The target, an RNA methyltransferase from Candidatus Lokiarchaeota archaeon: MKVSLENFDLIITCPRFRERDASAEATYFLAEIGDEEVKVEPIGIPGLLYSKTKLGAFNVIEKLKDYIEDNLVFFEYTLRYIPIEIVVNSTIDNIVEVVDKLKDKIDEEETFRITIEKRHTHIDRNELIDEAAKCVKREVDLDNPDKIILIEIVGDKTGISIIEEGDIISIPILKREEEDIEEEDILPY

The starting antibody Fv: VH: EVQLVESGGGLVQPGGSLKLSCAASGFTSIVDYIHWVRQASGKGLEWVGRIGGKSYDYATAYAASMRGRLTISRDDSKNTAFLQMNSLKSDDTAMYYCVIEGSVYFYQWGQGTLVTVSS VL: DIVMTQSPLSLSVTPGEPASISCRSSQSLVIGPGIIFLEWYLQKPGQSPQPLIYLFRFRVSGVPDRFSGSGSGTDFTLKIIRVEAEDAGTYYCMQGVSEVYTFGQGTRLEIK

Backbone model:
């Protein structure tokens, strides 16, 4: 059974079998940053939730980053918060059309990378990369891009964003970085 | 708006079996938990059990008083859940509701189907 | 199983007056900061139940702001600041923390 996803601006990931707990956690944190009426729902694919926020995708990411500075320890069930700009039906033609529409967010002198997450789809990754890259006409930098064309395929629906490296919140990465700092503080000598 | 329609209720003798159906319309897929809740006449609500969607491997849970007598199943291609009840007793007489849990609460309830267990 | 105990079991309120319904659980319903699987439902006469409050304090879409939920750990309260005739019915709290969900006994609210 597929989830009918008409529009969302946020994908939230969680461990398998924790979708309900993660939905409650994300609902709480989104309310804390100003969206008291948000709905966070499972997509129907293990470990994936979606939301359509009233704050907008990138504003949510900005406000969550600020909130996390003092509250990281309280994030127990959500793993990643992923901003989405446009949702289309999952076909190469539809995805490429959106990439073509959004490409002007990449300045002519900027570099880019395409990042694809595939879930429950027959879309060929290499074909999608080839077709999407044709319309962008900017320089590719796989290691240190200025912009990332994020393509999140979720069954019949695909979310697309033009993002920068830090626009995806990863709770595990943030907790690991905090632990590394604490270990350095405790060094002998 | 999603609508849930229960069916399969009726009169059954003690020791009998009955299979209830819950069909969803106006919603193209059921992705989370489907619950059964019952209410005896003039009494409170009693949670009976649930079945998770594919993301939960269709895991089930049942109220302690019901374990061993009930089986909840679902057919996602038909947007339908089922409650198989066996070894029915007179105190199983109740209105049976199916319920969809989404966004961490029971947001959509059916109108119920009446099960009467009597000689 | 987690036992949910409501009080009072019956309440009669004059229109425009406040109402308060208590629910107590036999063990903590907290799973994280501000994350408490405690819900409130209203069953109007002759109708199926409808949701009011989830995660102990959030109003379901379309629920009037005269309804509010509060509480901590094991003690929870549903308040109606000015009762209206349409609020008549039976109110249930429910926990969804354990694998086995349980309801309170219900509180019947009558409008004088």
């Amino acid at each position: 059974m597929k989830v009918s996803l008409e529009n969302f601006d946020l994908i939230i990931t969680c461990p398998r079998f924790r979708e309900r707990d993660a939905s409650a956690e994300a609902t709480y944190f989104l309310a804390e940053i100003g969206d008291e009426e948000v709905k966070v729902e499972p997509i129907g694919i293990p470990g994936l939730l979606y939301s359509k926020t009233k704050l907008g995708a990138f504003n949510v990411i900005e406000k969550l980053k600020d909130y996390i500075e003092d509250n990281l320890v309280f994030f127990e069930y959500t793993l990643r918060y992923i901003p989405i700009e446009i949702v289309v039906n999952s076909t190469i033609d539809n995805i490429v059309e959106v990439v073509d529409k959004l490409k002007d967010k990449i300045d002519e002198e900027e570099t880019f990378r395409i990042t694809i997450e595939k879930r429950h789809t027959h879309i060929d990754r290499n074909e999608l990369i080839d077709e999407a890259a044709k319309c962008v006409k900017r320089e590719v930098d796989l290691d240190n891009p200025d912009k990332i064309i994020l393509i999140e395929i979720v069954g019949d629906k695909t979310g697309i964003s033009i993002i920068e490296e830090g626009d995806i919140i990863s709770i595990p990465i943030l907790k690991r970085e905090e632990e590394d700092i604490e270990e350095e503080d405790i060094l002998p000598y | 708006e999603v609508q849930l329609v229960e069916s399969g209720g009726g009169l059954v003798q003690p020791g009998g079996s009955l299979k209830l159906s819950c069909a969803a319309s106006g919603f193209t897929s059921i992705v989370d938990y489907i619950h059964w809740v019952r209410q005896a006449s003039g009494k409170g609500l009693e949670w009976v059990g649930r079945i998770g969607g594919k993301s939960y491997d269709y895991a089930t849970a049942y109220a302690a008083s019901m374990r061993g007598r009930l089986t909840i199943s679902r057919d996602d291609s038909k947007n339908t859940a089922f409650l198989q009840m066996n070894s029915l007793k007179s105190d199983d007489t109740a209105m049976y509701y199916c319920v969809i849990e989404g966004s961490v609460y029971f947001y959509q309830w059916g109108q119920g189907t009446l099960v009467t267990v009597s000689s | 199983d987690i036992v949910m105990t409501q009080s009072p079991l019956s309440l009669s309120v004059t229109p425009g007056e406040p109402a308060s319904i208590s629910c107590r659980s036999s063990q903590s319903l907290v799973i994280g900061p501000g994350i408490i699987f405690l819900e409130w439902y209203l069953q109007k006469p002759g109708q199926s139940p409808q949701p009011l409050i989830y995660l102990f304090r959030f109003r379901v879409s379309g629920v009037p702001d005269r309804f509010s939920g509060s509480g901590s750990g094991t003690d929870f309260t549903l308040k109606i600041i000015r009762v209206e005739a349409e609020d008549a019915g039976t109110y249930y709290c429910m926990q969804g923390v354990s694998e086995v969900y349980t309801f309170g006994q219900g509180t019947r609210l009558e409008i004088k």

Antibody residues carry H: (heavy) or L: (light) and are numbered sequentially along each chain; unprefixed residues are the target's. The site centers on a helix bearing Arg20, Asp21, Ala24 and Tyr28, flanked by Phe17, the Gly44 loop, Phe74 and Tyr77. All structures and binding changes here are computed, and none is confirmed by experiment. Each candidate is built on and compared with the incumbent, the best design so far.

Q: What does H:G52K + L:G96S do?

A: Predicted binding is improved, and this becomes the incumbent. L:Ser96 keeps glycine's backbone hydrogen bond to Arg20 and adds one through its hydroxyl. H:Lys52, like the glycine before it, makes no lasting contact, so serine is the likelier contributor, though neither substitution is tested alone.

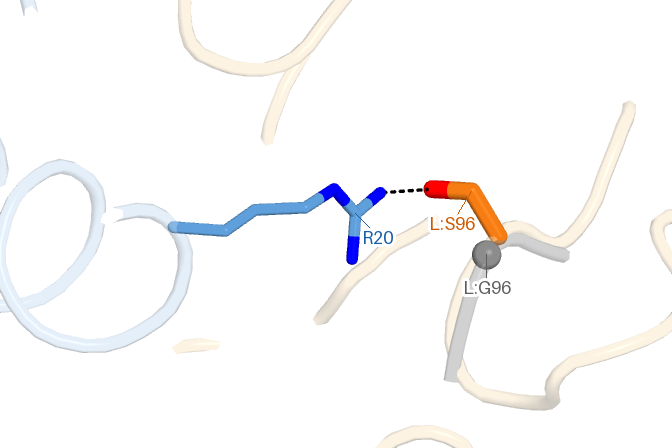
L:G96S beside Arg20, with the old side chain gray, the new one orange and the target blue. Only one of the repeated predictions is pictured each time, with dashes for its possible hydrogen bonds; the text follows the consensus of the predictions, so the two can differ.

Q: How does H:Y33F + L:G34R fare?

A: Predicted binding is essentially unchanged, so the incumbent stays. H:Phe33 only grazes Arg20, as tyrosine does. L:Arg34 reaches beyond glycine to hydrogen-bond with Tyr28 and touch Phe74, but L:Ile35 loses its Tyr28 contact, perhaps cancelling the gain.

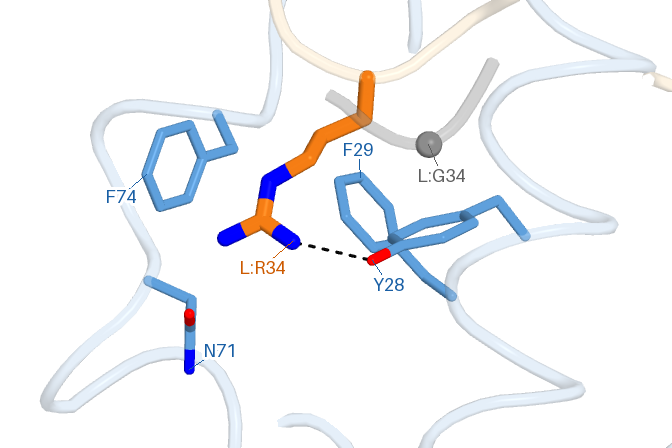
L:G34R with Tyr28, Phe29 and Phe74.

Q: What about H:S103N + H:Y105F + L:F37M?

A: This candidate is inferior by the score. H:Asn103 trades serine's hydrogen bond to the Val40 backbone for contact with Glu41, and H:Phe105 loses a faint touch on Lys39. L:Met37 merely brushes Arg20 and Ala24, where phenylalanine rests, suggesting that a flexible chain replaces the flat ring poorly.

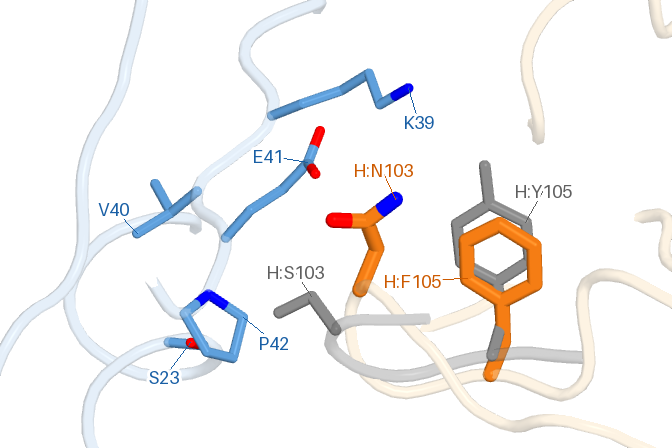
H:S103N + H:Y105F near Lys39, Val40 and Glu41.

Q: What follows from H:Y33W + L:I31H + L:F37Y?

A: The set is predicted to be helpful and is carried forward. The larger H:Trp33 lies against Arg20, which tyrosine hardly reaches. L:His31 replaces isoleucine's nonpolar contact on Asp21 with hydrogen bonds to Asp21 and Tyr77. L:Tyr37 preserves the ring's packing on Arg20 and Ala24 while also bonding to Asp21. Giving that carboxylate polar partners plausibly helps, though the credit cannot be divided.

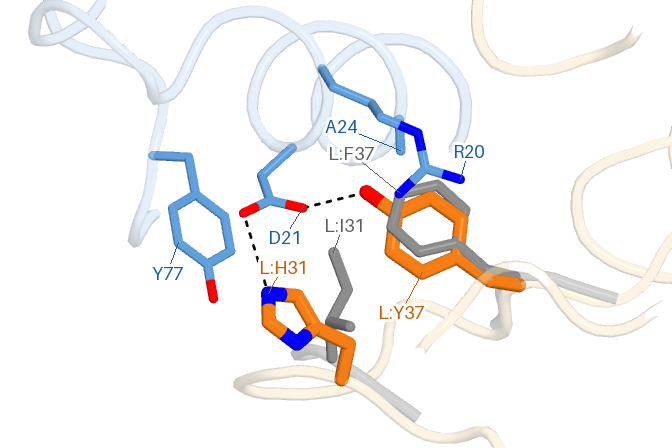
L:F37Y + L:I31H with Arg20, Asp21, Ala24 and Tyr77.

Q: How does L:L55I + L:F58R compare?

A: Predicted binding is reduced. L:Leu55 covers Ala24, Thr27 and Tyr28, its backbone bonding to Tyr28; isoleucine, branched nearer the backbone, retains only Ala24. L:Arg58 bonds to the Glu36 backbone but gives up phenylalanine's packing on Tyr28 and Ala31. Uncovering this helix face probably outweighs the new bond.

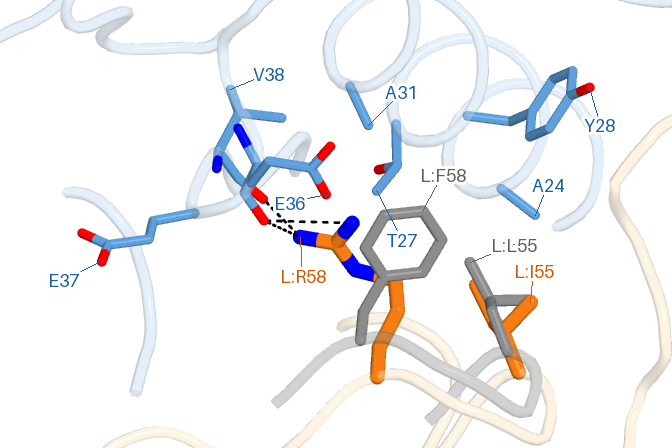
L:L55I + L:F58R with Ala24, Thr27, Tyr28, Ala31 and Glu36.

Q: What happens with H:E101S + L:Y37N?

A: The pair is predicted to be very harmful. H:Ser101 offers Arg20 a neutral hydrogen bond in place of a salt bridge. The short L:Asn37 loses tyrosine's hold on Arg20, Asp21 and Ala24. Either loss could matter.

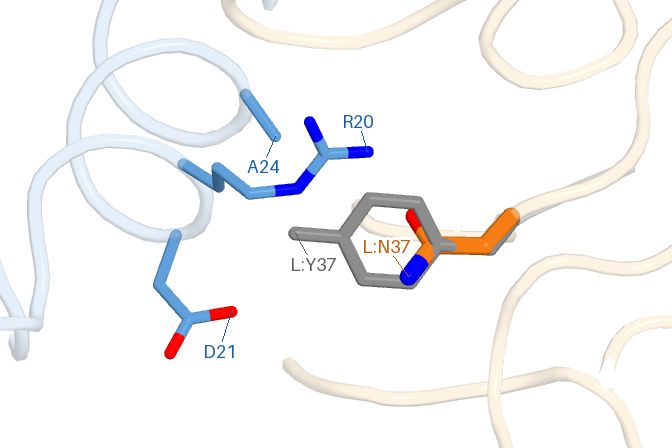
L:Y37N with Arg20, Asp21 and Ala24.

Q: And H:Y107L + L:I35R?

A: By the score, it is inferior. H:Leu107 loses tyrosine's contact with Lys2. L:Arg35 gains salt bridges to Glu25 and Glu76 but lacks isoleucine's Tyr28 contact, and nearby L:His31 loses its hydrogen bonds. New charge pairs may not repay disturbing a neighbor.

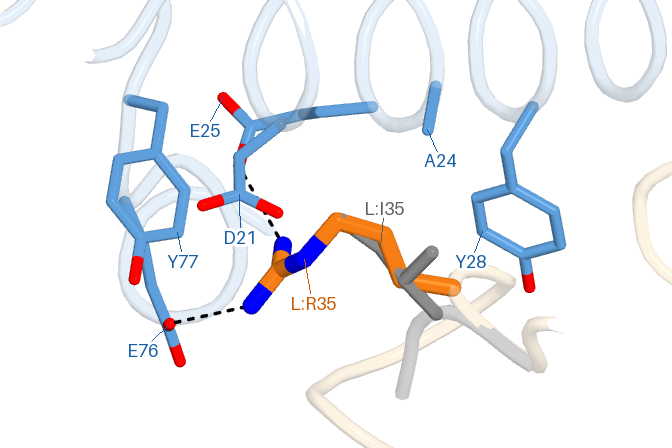
L:I35R among Asp21, Glu25, Tyr28, Glu76 and Tyr77.

Q: Where does H:Y107D + L:Y37Q lead?

A: Predicted binding is sharply reduced. H:Asp107 exchanges Lys2 packing for a salt bridge to Lys39, but sits near the like-charged Glu41. L:Gln37 keeps none of tyrosine's contacts, again suggesting that a polar group cannot stand in for the ring.

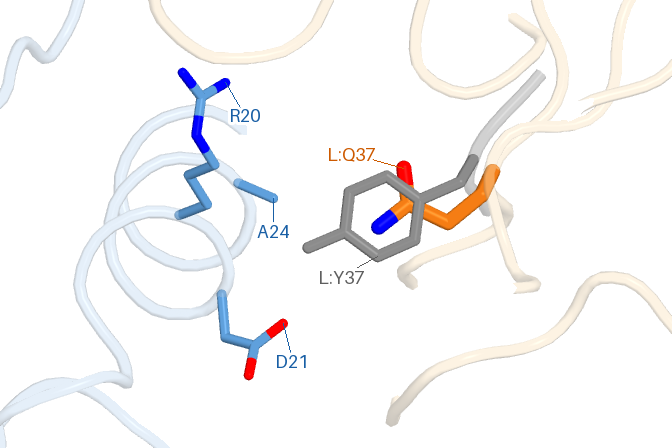
L:Y37Q with Arg20, Asp21 and Ala24.

Q: What does H:E101Y + H:Y107F + L:G32F do?

A: It is predicted to be harmful. H:Tyr101 touches and hydrogen-bonds to Arg20 but cannot balance its charge, and H:Phe107 loses Lys2. L:Phe32 spreads over Phe74, Glu76 and Tyr77, where glycine offers little, yet this apparently fails to compensate.

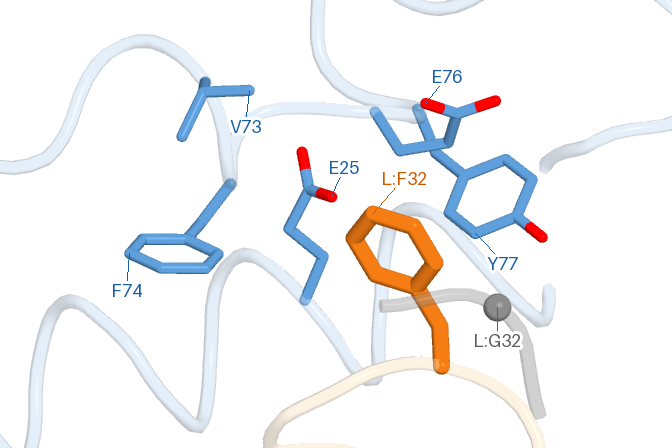
L:G32F beside Phe74, Glu76 and Tyr77.

Q: How does H:V31I + L:S96E fare?

A: This candidate is far inferior by the score. H:Ile31 adds Pro42 to valine's Gly44 contact. L:Glu96 forms a salt bridge to Arg20, but serine's hydrogen bonds disappear, as do the contacts of H:Tyr56 and L:Tyr37 with that arginine. The longer side chain may crowd a closely fitted site.

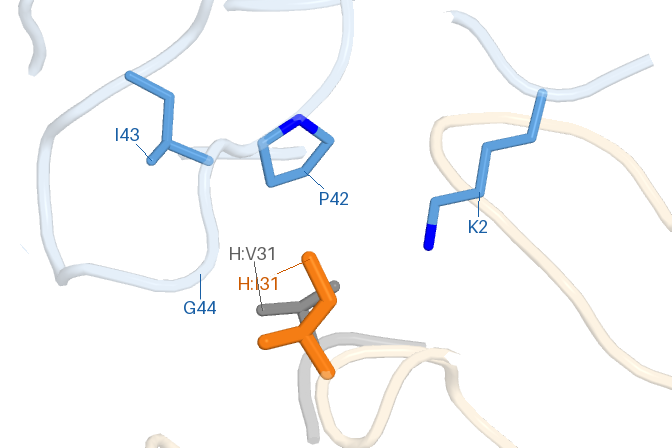
H:V31I near Pro42, Ile43 and Gly44.

Q: What about H:D57T + L:G34F?

A: The pair is predicted to be harmless but no gain, and is not kept. H:Thr57 surrenders aspartate's Arg16 salt bridge and Phe17 contact. L:Phe34 settles among Tyr28, Phe29 and Phe74, whereas glycine only skims Tyr28. Gain and loss may offset each other.

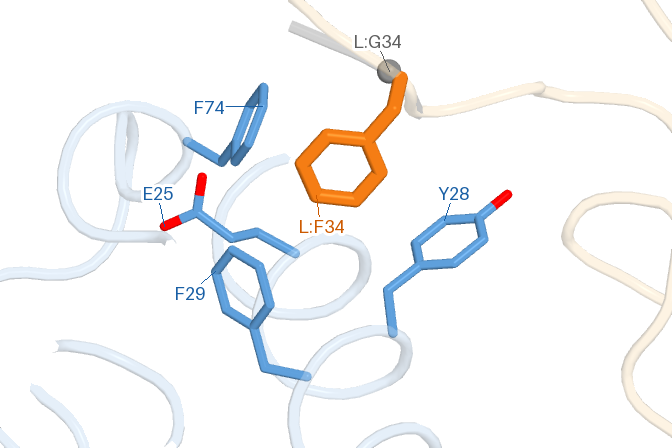
L:G34F with Tyr28, Phe29 and Phe74.

Q: What comes of H:S55L + L:V60A?

A: It is superior by the score and becomes the incumbent. H:Ser55 makes only glancing contacts, while leucine lies against Gly44, Ile45 and Pro46, a loop suited to a nonpolar partner. Neither L:Val60 nor L:Ala60 steadily meets the target, so leucine is the more plausible cause, though not isolated.

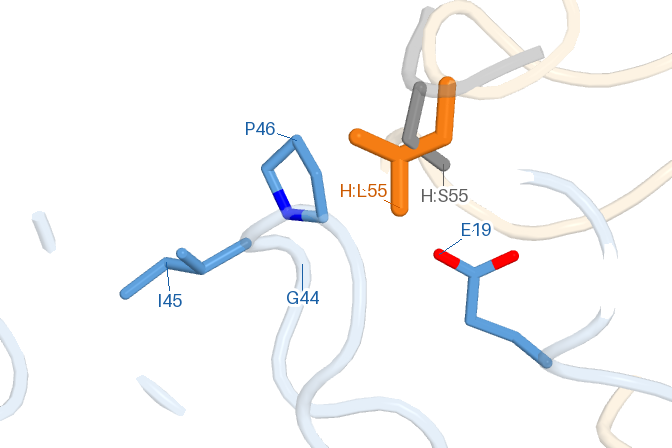
H:S55L beside Gly44, Ile45 and Pro46.

Q: How does H:E101D + H:V104F + L:F56A compare?

A: Predicted binding is about unchanged, and the incumbent remains. H:Asp101 preserves the Arg20 salt bridge. H:Phe104 swaps valine's Arg20 contact for Ser23, Ala24 and Val40, while L:Ala56 loses phenylalanine's contact with Tyr28. Keeping the charge while redistributing packing may explain the tie.

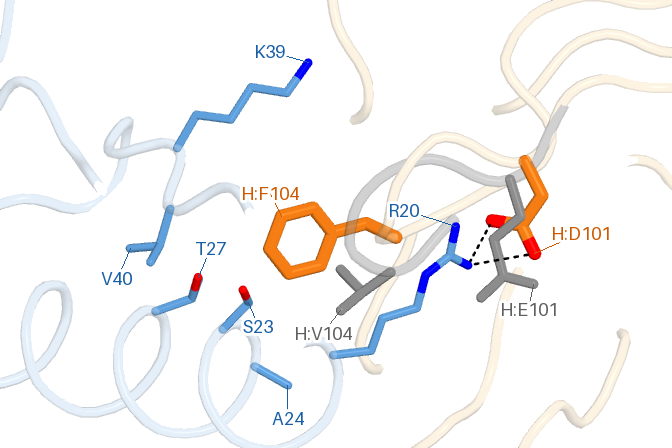
H:E101D + H:V104F with Arg20, Ser23, Ala24 and Val40.

Q: What happens with H:V104F + L:G32L + L:Y37R?

A: Predicted binding is greatly reduced. H:Phe104 leaves Arg20 for Ser23, Thr27, Lys39 and Val40, and L:Leu32 adds packing on Glu76 and Tyr77. L:Arg37 replaces tyrosine's contacts with a hydrogen bond to the Arg20 backbone, bringing positive charges together. Since H:V104F also appears in a harmless set, and every candidate lacking this light-chain ring loses, L:Y37R is the leading suspect.

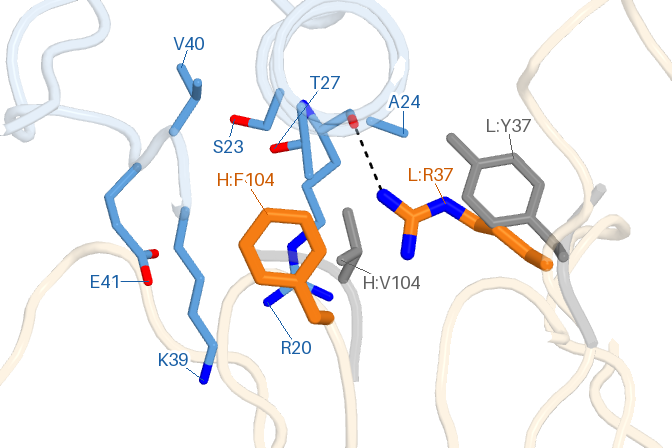
H:V104F + L:Y37R with Arg20, Ser23, Ala24, Thr27 and Val40.

The best design carries H:Y33W + H:G52K + H:S55L + L:I31H + L:F37Y + L:G96S, and its predicted binding is greatly improved over the start, with a confidently modelled interface.

Its sequence: VH: EVQLVESGGGLVQPGGSLKLSCAASGFTSIVDWIHWVRQASGKGLEWVGRIKGKLYDYATAYAASMRGRLTISRDDSKNTAFLQMNSLKSDDTAMYYCVIEGSVYFYQWGQGTLVTVSS VL: DIVMTQSPLSLSVTPGEPASISCRSSQSLVHGPGIIYLEWYLQKPGQSPQPLIYLFRFRASGVPDRFSGSGSGTDFTLKIIRVEAEDAGTYYCMQSVSEVYTFGQGTRLEIK

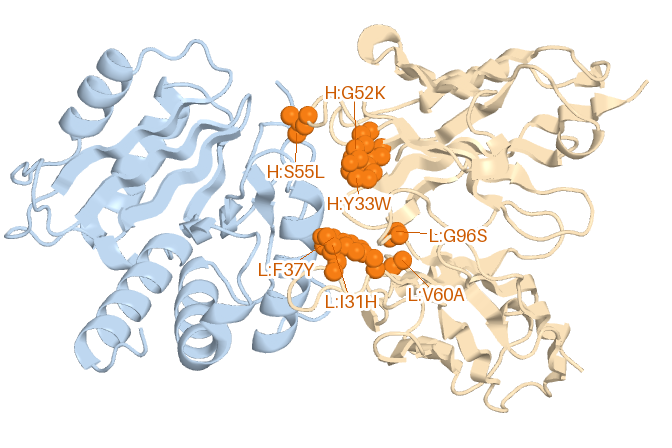
The final complex, target pale blue and antibody pale orange, with side chains that differ from the start as orange spheres.

The predictions favor a binder that surrounds Arg20: an acid such as H:Glu101, a small hydrogen-bonding L:Ser96, the rings of H:Trp33 and L:Tyr37, and hydrogen bonds from L:Tyr101 and H:Tyr56. They favor polar partners for Asp21 in L:His31 and L:Tyr37, nonpolar cover along the helix from L:Ile35, L:Leu55 and L:Phe58, and a hydrophobic H:Leu55 against the Gly44 loop. L:Arg57 pairs with Glu32 and Glu36 at the edge.

Because the substitutions come in groups, each preference is an inference. The predictions argue against removing the L:Tyr37 ring, neutralizing H:Glu101, or introducing long charged side chains in place of L:Ser96, L:Ile35 or L:Phe58, where new bonds come at the expense of existing contacts.